Barrier-to-autointegration factor is a small DNA-binding protein, and the target here is its form from Drosophila melanogaster.

Target sequence: MSGTSQKHRNFVAEPMGNKSVTELAGIGETLGGRLKDAGFDMAYTVLGQYLVLKKDEELFKDWMKEVCHASSKQASDCYNCLNDWCEEFL

The site in question is built from helices and neighboring loops, where aromatic and aliphatic side chains lie among glycines and polar groups. The starting design, a minibinder of 63 residues, has no reliably predicted position on the target.

Starting sequence: MTREEVFKAATHPLAKRLAHTPKGEGRAKILAKIEEVAKKYGRGSEELFREIYDNQEDIVFNR

Structure prediction before any mutation:
Amino acid sequence: MSGTSQKHRNFVAEPMGNKSVTELAGIGETLGGRLKDAGFDMAYTVLGQYLVLKKDEELFKDWMKEVCHASSKQASDCYNCLNDWCEEFL
Amino acid sequence: MTREEVFKAATHPLAKRLAHTPKGEGRAKILAKIEEVAKKYGRGSEELFREIYDNQEDIVFNR
Repeated sequence: MSGTSQKHRNFVAEPMGNKSVTELAGIGETLGGRLKDAGFDMAYTVLGQYLVLKKDEELFKDWMKEVCHASSKQASDCYNCLNDWCEEFL
Repeated sequence: MTREEVFKAATHPLAKRLAHTPKGEGRAKILAKIEEVAKKYGRGSEELFREIYDNQEDIVFNR
């Protein structure tokens, strides 16, 4: 069995469409609220950030810590979720 | 316009299209535009980044 969460697996099972940022692994209501306050309300807005940072894990995680005060674990979970989604659909 | 505003304006519509675009050639064109955004963003200058976006890649802002 993989070490990924159910939230992670649910997210990568289909195109993200207009899913809320809170559907990304590692992002709950608290971080999601902070992301929404910063203008990142949809999962695809975080995908955009991930892509512009050239999928660089360290840069993306630093951005997550700065924009929404994510822990290292939360930022890593979100990165891995987006990385796996991109492998499947991009 | 601040760097973050230019960045959001350039990337969010492209990311939205990727979020709804089936795998295929159309997706590759969108990804290529995001790569161009990433190169300009990586130069580090807010003024240079903004100037590049204001002189635009019109297709980047086309929806």

All structures and outcomes here come from computational prediction, and none is measured in a laboratory. Each variant is made from, and compared with, the current lead, meaning the best design up to that point.

## Variant 1: H20Y and K23A

Binder His20, in the first helix, becomes tyrosine, and Lys23, in the following loop, becomes alanine. Neither original residue has an identifiable target partner. The predicted effect is negative. The variant also lacks a settled position, so contacts cannot show whether the larger ring or the lost charge matters.

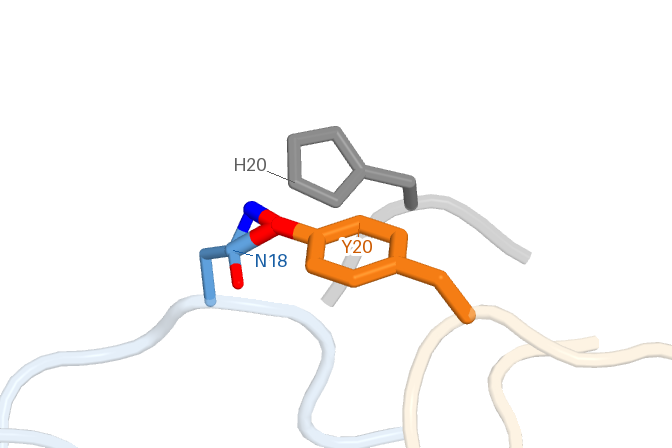
H20Y near target Asn18, with the old binder laid onto the new pose, the old side chain in gray, the new one in orange and the target's residues in blue. Throughout, dashed lines are the polar contacts of just the one model drawn; a bond that most other predictions lack is treated as absent in the text.

## Variant 2: H20Y and L31M

The same tyrosine is paired with a flexible methionine in place of the branched Leu31, in the binder's second helix. Predicted binding is reduced, and no dependable contacts emerge. Two losses now share Tyr20, which casts suspicion on it without isolating its effect.

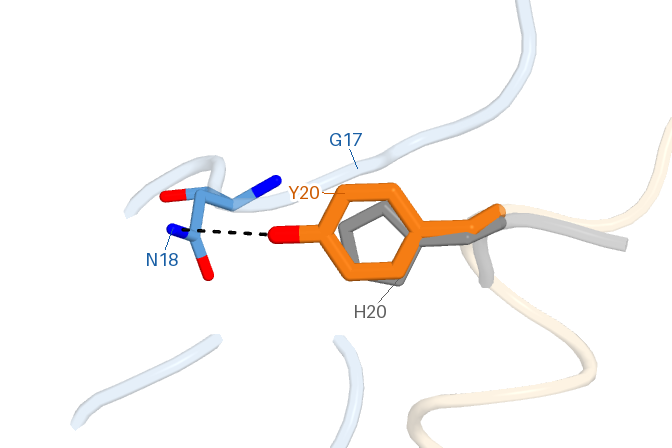
H20Y with target Gly17 and Asn18.

## Variant 3: K23A

The binder's loop residue Lys23 is shortened to alanine, this time alone. The replacement is predicted to impair binding. Lysine's charge or reach may be useful, although no contact demonstrates this. The loss in variant 1 therefore need not come from its tyrosine.

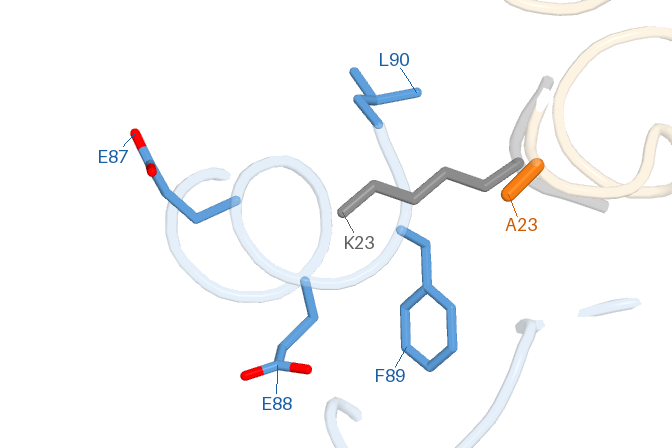
K23A with target Glu87, Glu88, Phe89 and Leu90.

## Variant 4: K16N and K23V

Two binder lysines give way, Lys16 in the first helix to asparagine and Lys23 to valine. The result is a predicted loss, with the binder's placement unresolved. Removing Lys23 may again be costly, but asparagine is also a poorer helix former than lysine.

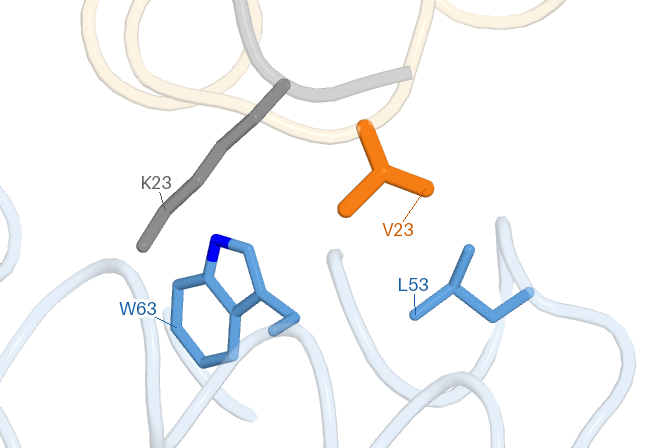
K23V with target Leu53 and Trp63, the old binder superimposed on the new pose.

## Variant 5: K16R and N55Y

Binder Lys16 becomes arginine, preserving its positive charge, while the loop residue Asn55 becomes a bulkier tyrosine. Together they are predicted to impair binding. There is no trustworthy interface to explain this, and either replacement could be responsible.

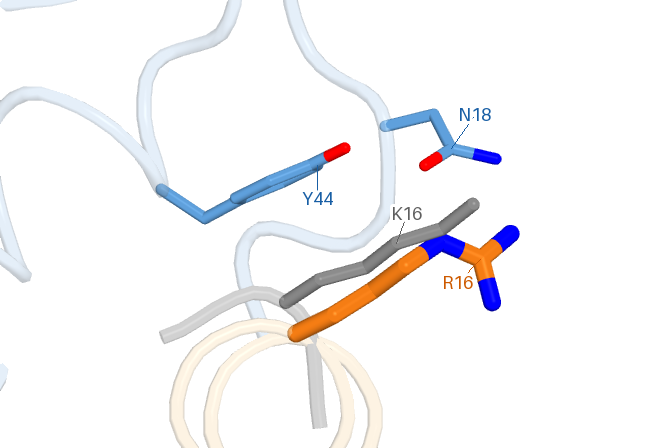
K16R with target Asn18 and Tyr44.

## Variant 6: L31W and Y41N

The binder's second helix acquires a large ring at Leu31 and gives one up at Tyr41. The predicted effect is probably negative. Such shifts in volume could disturb the binder's own packing, but its placement is too uncertain to supply a reason.

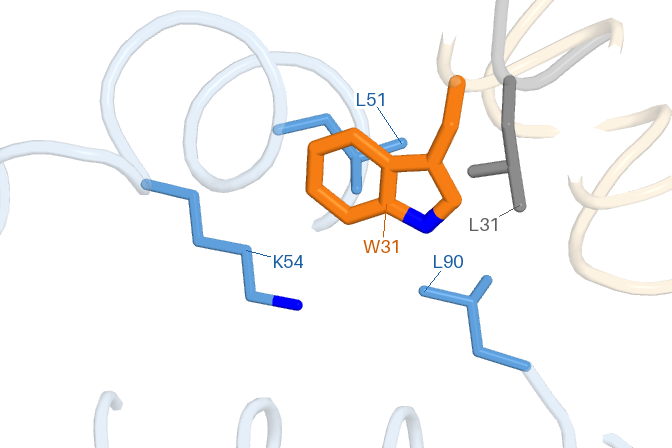
L31W with target Leu51, Lys54 and Leu90.

## Variant 7: K16T and A19V

In the binder's first helix, Lys16 becomes threonine and Ala19 becomes valine. Predicted binding is reduced, with no reliable contacts to inspect. Both new side chains branch next to the backbone, a shape that helices accommodate poorly and that may contribute to the loss.

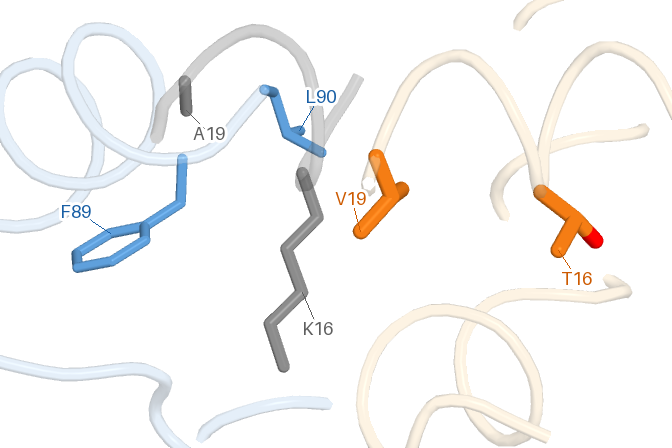
A19V and K16T with target Phe89 and Leu90, the old binder overlaid on the new pose.

## Variant 8: I34W and K39W

Tryptophans replace Ile34 and Lys39 in the binder's second helix. This brings a predicted loss, and the binder finds no definite seat. Large rings offer plenty of hydrophobic surface, but generally help only where there is a matching space to receive them.

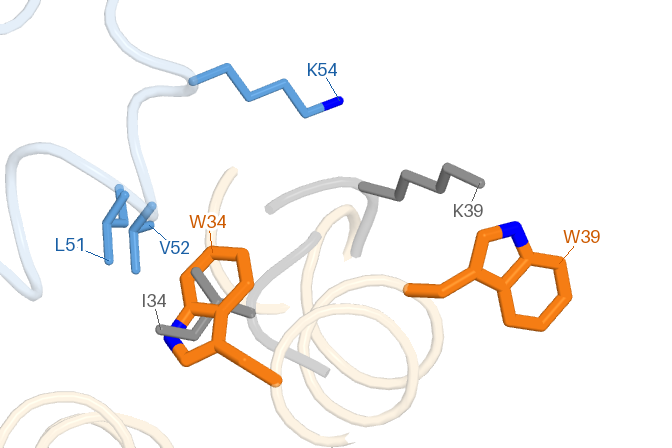
I34W and K39W with target Leu51, Val52 and Lys54.

## Variant 9: H12Q and K16E

Binder His12 becomes glutamine, and Lys16, one helical turn away, reverses its charge to become glutamate. Predicted binding is probably reduced. No partners can be assigned before or after, so the contacts leave this unexplained.

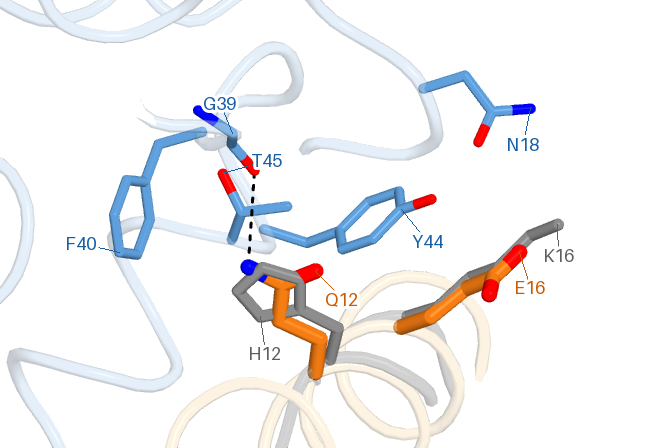
H12Q and K16E with target Asn18, Gly39, Phe40, Tyr44 and Thr45.

## Variant 10: H12Q

Glutamine now replaces binder His12 alone, exchanging one polar side chain for another. Predicted binding is essentially unchanged, and the placement stays uncertain. By comparison, the probable loss in variant 9 seems more likely to stem from the charge reversal at position 16.

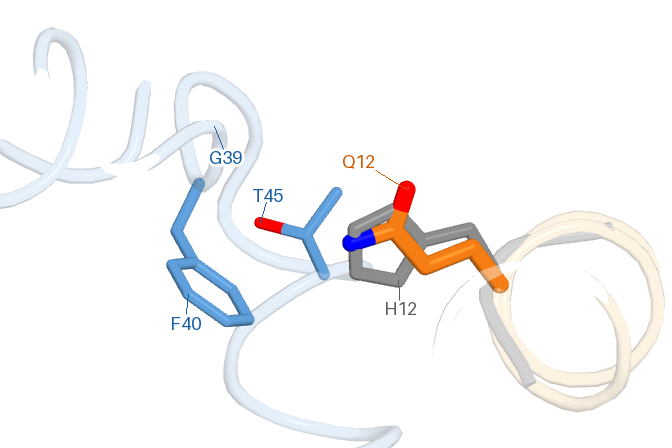
H12Q with target Gly39, Phe40 and Thr45.

## Variant 11: H12V and K16I

The same two binder positions receive aliphatic side chains, valine for His12 and isoleucine for Lys16. The predicted effect is negative, and no clear interface forms. Hydrophobicity alone appears insufficient here, perhaps because both residues are beta-branched and have limited reach.

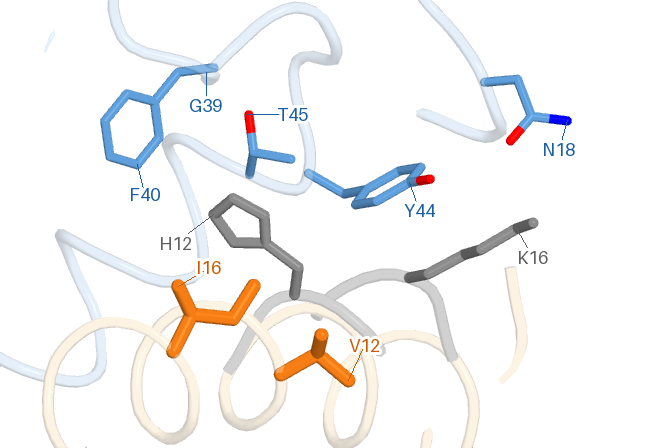
H12V and K16I with target Asn18, Gly39, Phe40, Tyr44 and Thr45.

## Variant 12: L18V and R27Y

Binder Leu18, in the first helix, shrinks to valine, and Arg27, in the second, becomes tyrosine. The pair is predicted to impair binding, so the starting design remains the current lead. Without a dependable arrangement of the two proteins, contacts offer no explanation.

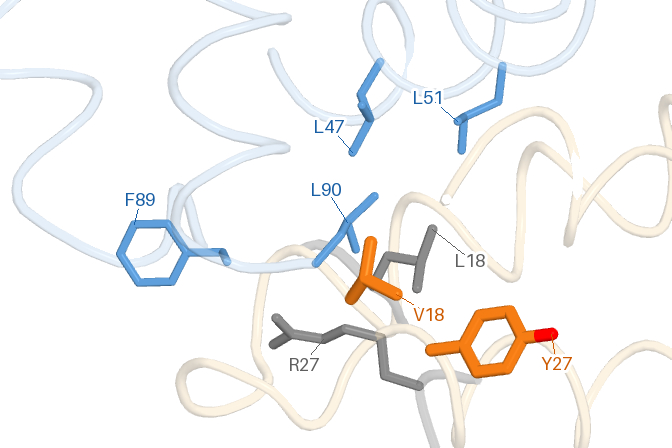
L18V and R27Y with target Leu47, Leu51, Phe89 and Leu90.

## Variant 13: H12F and K16R

Binder His12 becomes phenylalanine and Lys16 becomes arginine. Neither old residue has an assignable partner in the current lead. Predicted binding is improved, and both replacements are carried forward.

The binder now takes a defined position. Its Phe12 rests against target Phe40 and Thr45, while its Arg16 lies against target Tyr44. A nonpolar ring plausibly suits the ring of Phe40 and the methyl group of Thr45, and arginine's long chain and flat guanidinium group are well suited to an aromatic neighbor. One turn apart, the two side chains present a continuous face. Neither can take sole credit, since Phe12 is not tested alone and the earlier loss with Arg16 also involves N55Y.

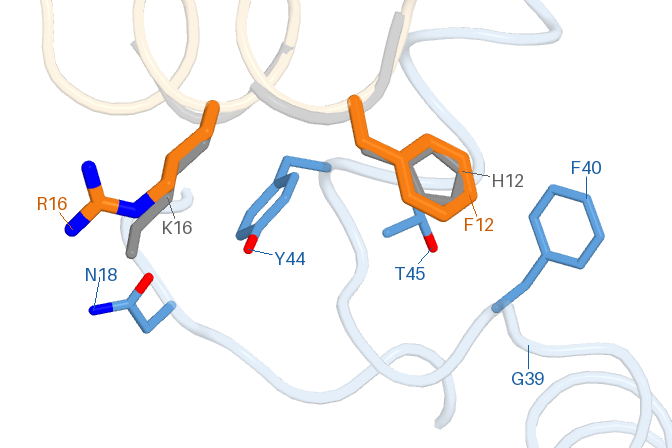
H12F and K16R with target Asn18, Gly39, Phe40, Tyr44 and Thr45.

## Variant 14: K8E and A9E

Glutamates replace Lys8 and Ala9 in the binder's first helix. In the current lead, Lys8 forms a hydrogen bond to the backbone of target Ala38 and leans on target Phe40, whereas Ala9 has no consistent partner. The outcome is a large predicted loss, and the variant is set aside.

The binder no longer holds a definite position. Glutamate cannot donate a hydrogen bond to a backbone carbonyl as lysine can, and it offers a shorter hydrocarbon stretch to Phe40. That is a likely cause, although the second negative charge at position 9 may contribute.

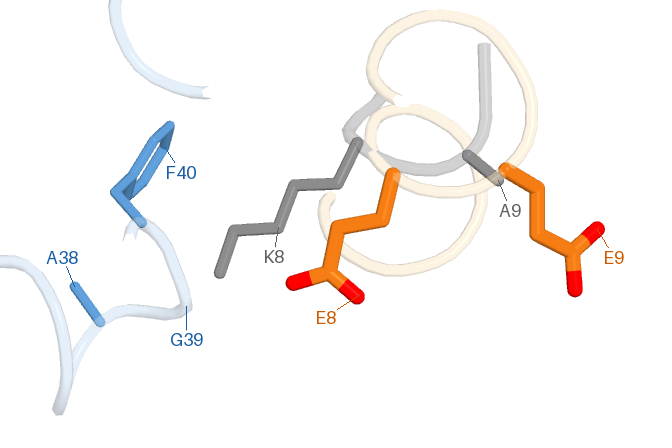
K8E and A9E with target Ala38, Gly39 and Phe40.

## Variant 15: I52H

Histidine replaces Ile52, a binder loop residue with no lasting contact with the target. The modelled interface improves slightly, making this variant the current lead.

His52 has no regular target partner either, but elsewhere binder Thr11 now sits against target Gly48. The benefit is presumably indirect, perhaps a small adjustment in how the first helix lies, since contacts at position 52 do not account for it.

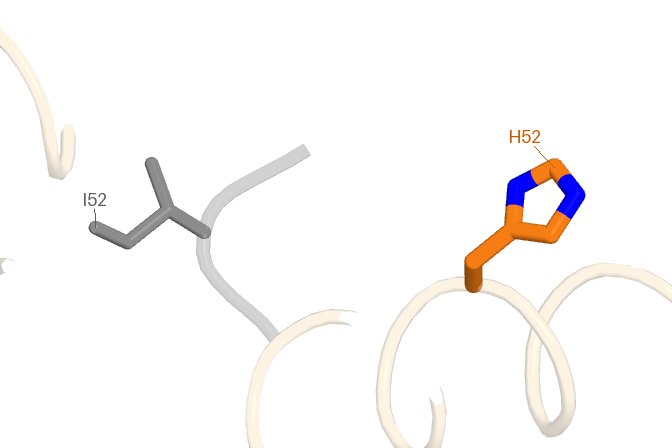
I52H, with the old binder laid onto the new pose and no target residue near enough to draw.

## Variant 16: H20F and G26V

Binder His20, which touches target Gly17 and hydrogen-bonds to target Asn18, becomes phenylalanine. Gly26, in the binder's second helix and without a stable target contact, becomes valine. A large predicted gain follows, and both replacements join the current lead.

Phe20 gives up the hydrogen bond and lies against both Gly17 and Asn18. Its binder neighbor Thr21 gains contacts with target Pro15, Trp85 and Phe89. Glycine leaves the backbone accessible to a flat ring, and phenylalanine is cheaper to remove from water than histidine, which may favor this fit. Val26 makes no persistent contact, but replacing a flexible glycine could steady the binder near its loop. The two contributions cannot be separated. The earlier losses with the similar Tyr20 involve other companion replacements and the starting design, so they do not establish that its hydroxyl is harmful.

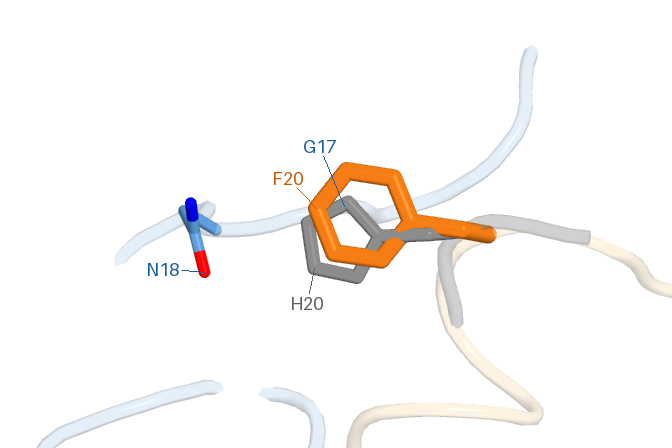
H20F with target Gly17 and Asn18.

## Variant 17: Q56M and I59V

Near the binder's C-terminus, the loop residues Gln56 and Ile59 become methionine and valine. Neither original residue consistently touches the target. The modelled interface deteriorates sharply, and the current lead is retained.

The variant has no reliable placement, which direct contacts at these positions do not explain. One possibility is that this segment supports the binder's own fold.

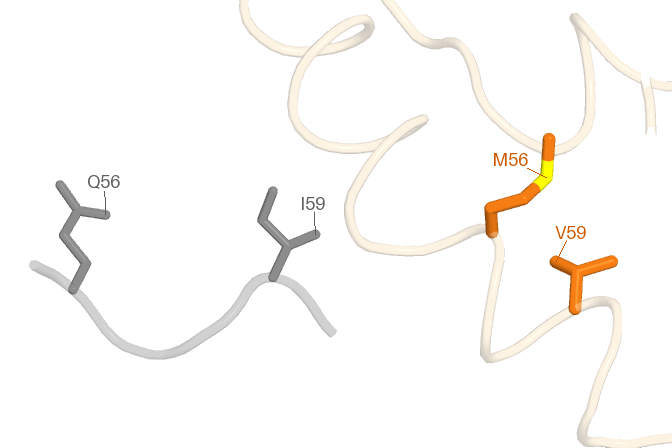
Q56M and I59V, with the old binder superimposed on the new pose and no target residue close enough to show.

## The resulting design

The best design is variant 16, which carries H12F, K16R, H20F, G26V and I52H. Its predicted binding is greatly improved over the start, although the interface is modelled with only moderate confidence.

Final sequence: MTREEVFKAATFPLARRLAFTPKGEVRAKILAKIEEVAKKYGRGSEELFREHYDNQEDIVFNR

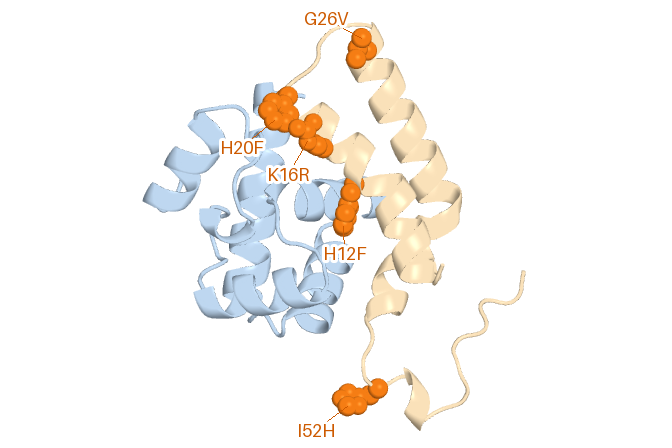
The whole final complex, with the target in pale blue, the binder in pale orange and side chains that differ from the start as orange spheres.

The predictions favor a binder whose first helix carries most of the interface. At one end, binder Phe7 meets target Gln49 and Val52, while Lys8 supplies a long side chain and a hydrogen-bond donor for the backbone of target Ala38. In the middle, the favored pairing is an aromatic ring at position 12, against target Phe40 and Thr45, with arginine at 16, against target Tyr44. At the far end, a nonpolar ring at 20 covers target Gly17 and Asn18, and the adjoining Thr21 reaches target Pro15, Trp85 and Phe89.

Small binder residues fill the gaps: Thr11 against target Gly48, Ala15 against Tyr44, and Ala19 against Met16, Gly17 and Tyr44, with a backbone hydrogen bond to Gly17. Around this core, binder Leu18 and Arg27 meet target Leu90, binder Ile34 and Ala38 cover target Leu51, Val52 and Lys54, and binder Phe49 and Arg50 reach target Phe40, Glu66 and Val67. Val26 and His52 are worth retaining in the binder, though any benefit appears indirect.

The predictions disfavor trimming binder Lys23 to alanine, at least in the starting design. On the evidence of paired replacements, they also disfavor acidic residues at 8 and 9, beta-branched replacements at 12, 16, 18 and 19, tryptophans at 34 and 39, and the combination of Q56M and I59V. What they favor is a well-supported helix that presents two aromatic residues at 12 and 20, long basic side chains at 8 and 16, and small residues where it passes closest to the target.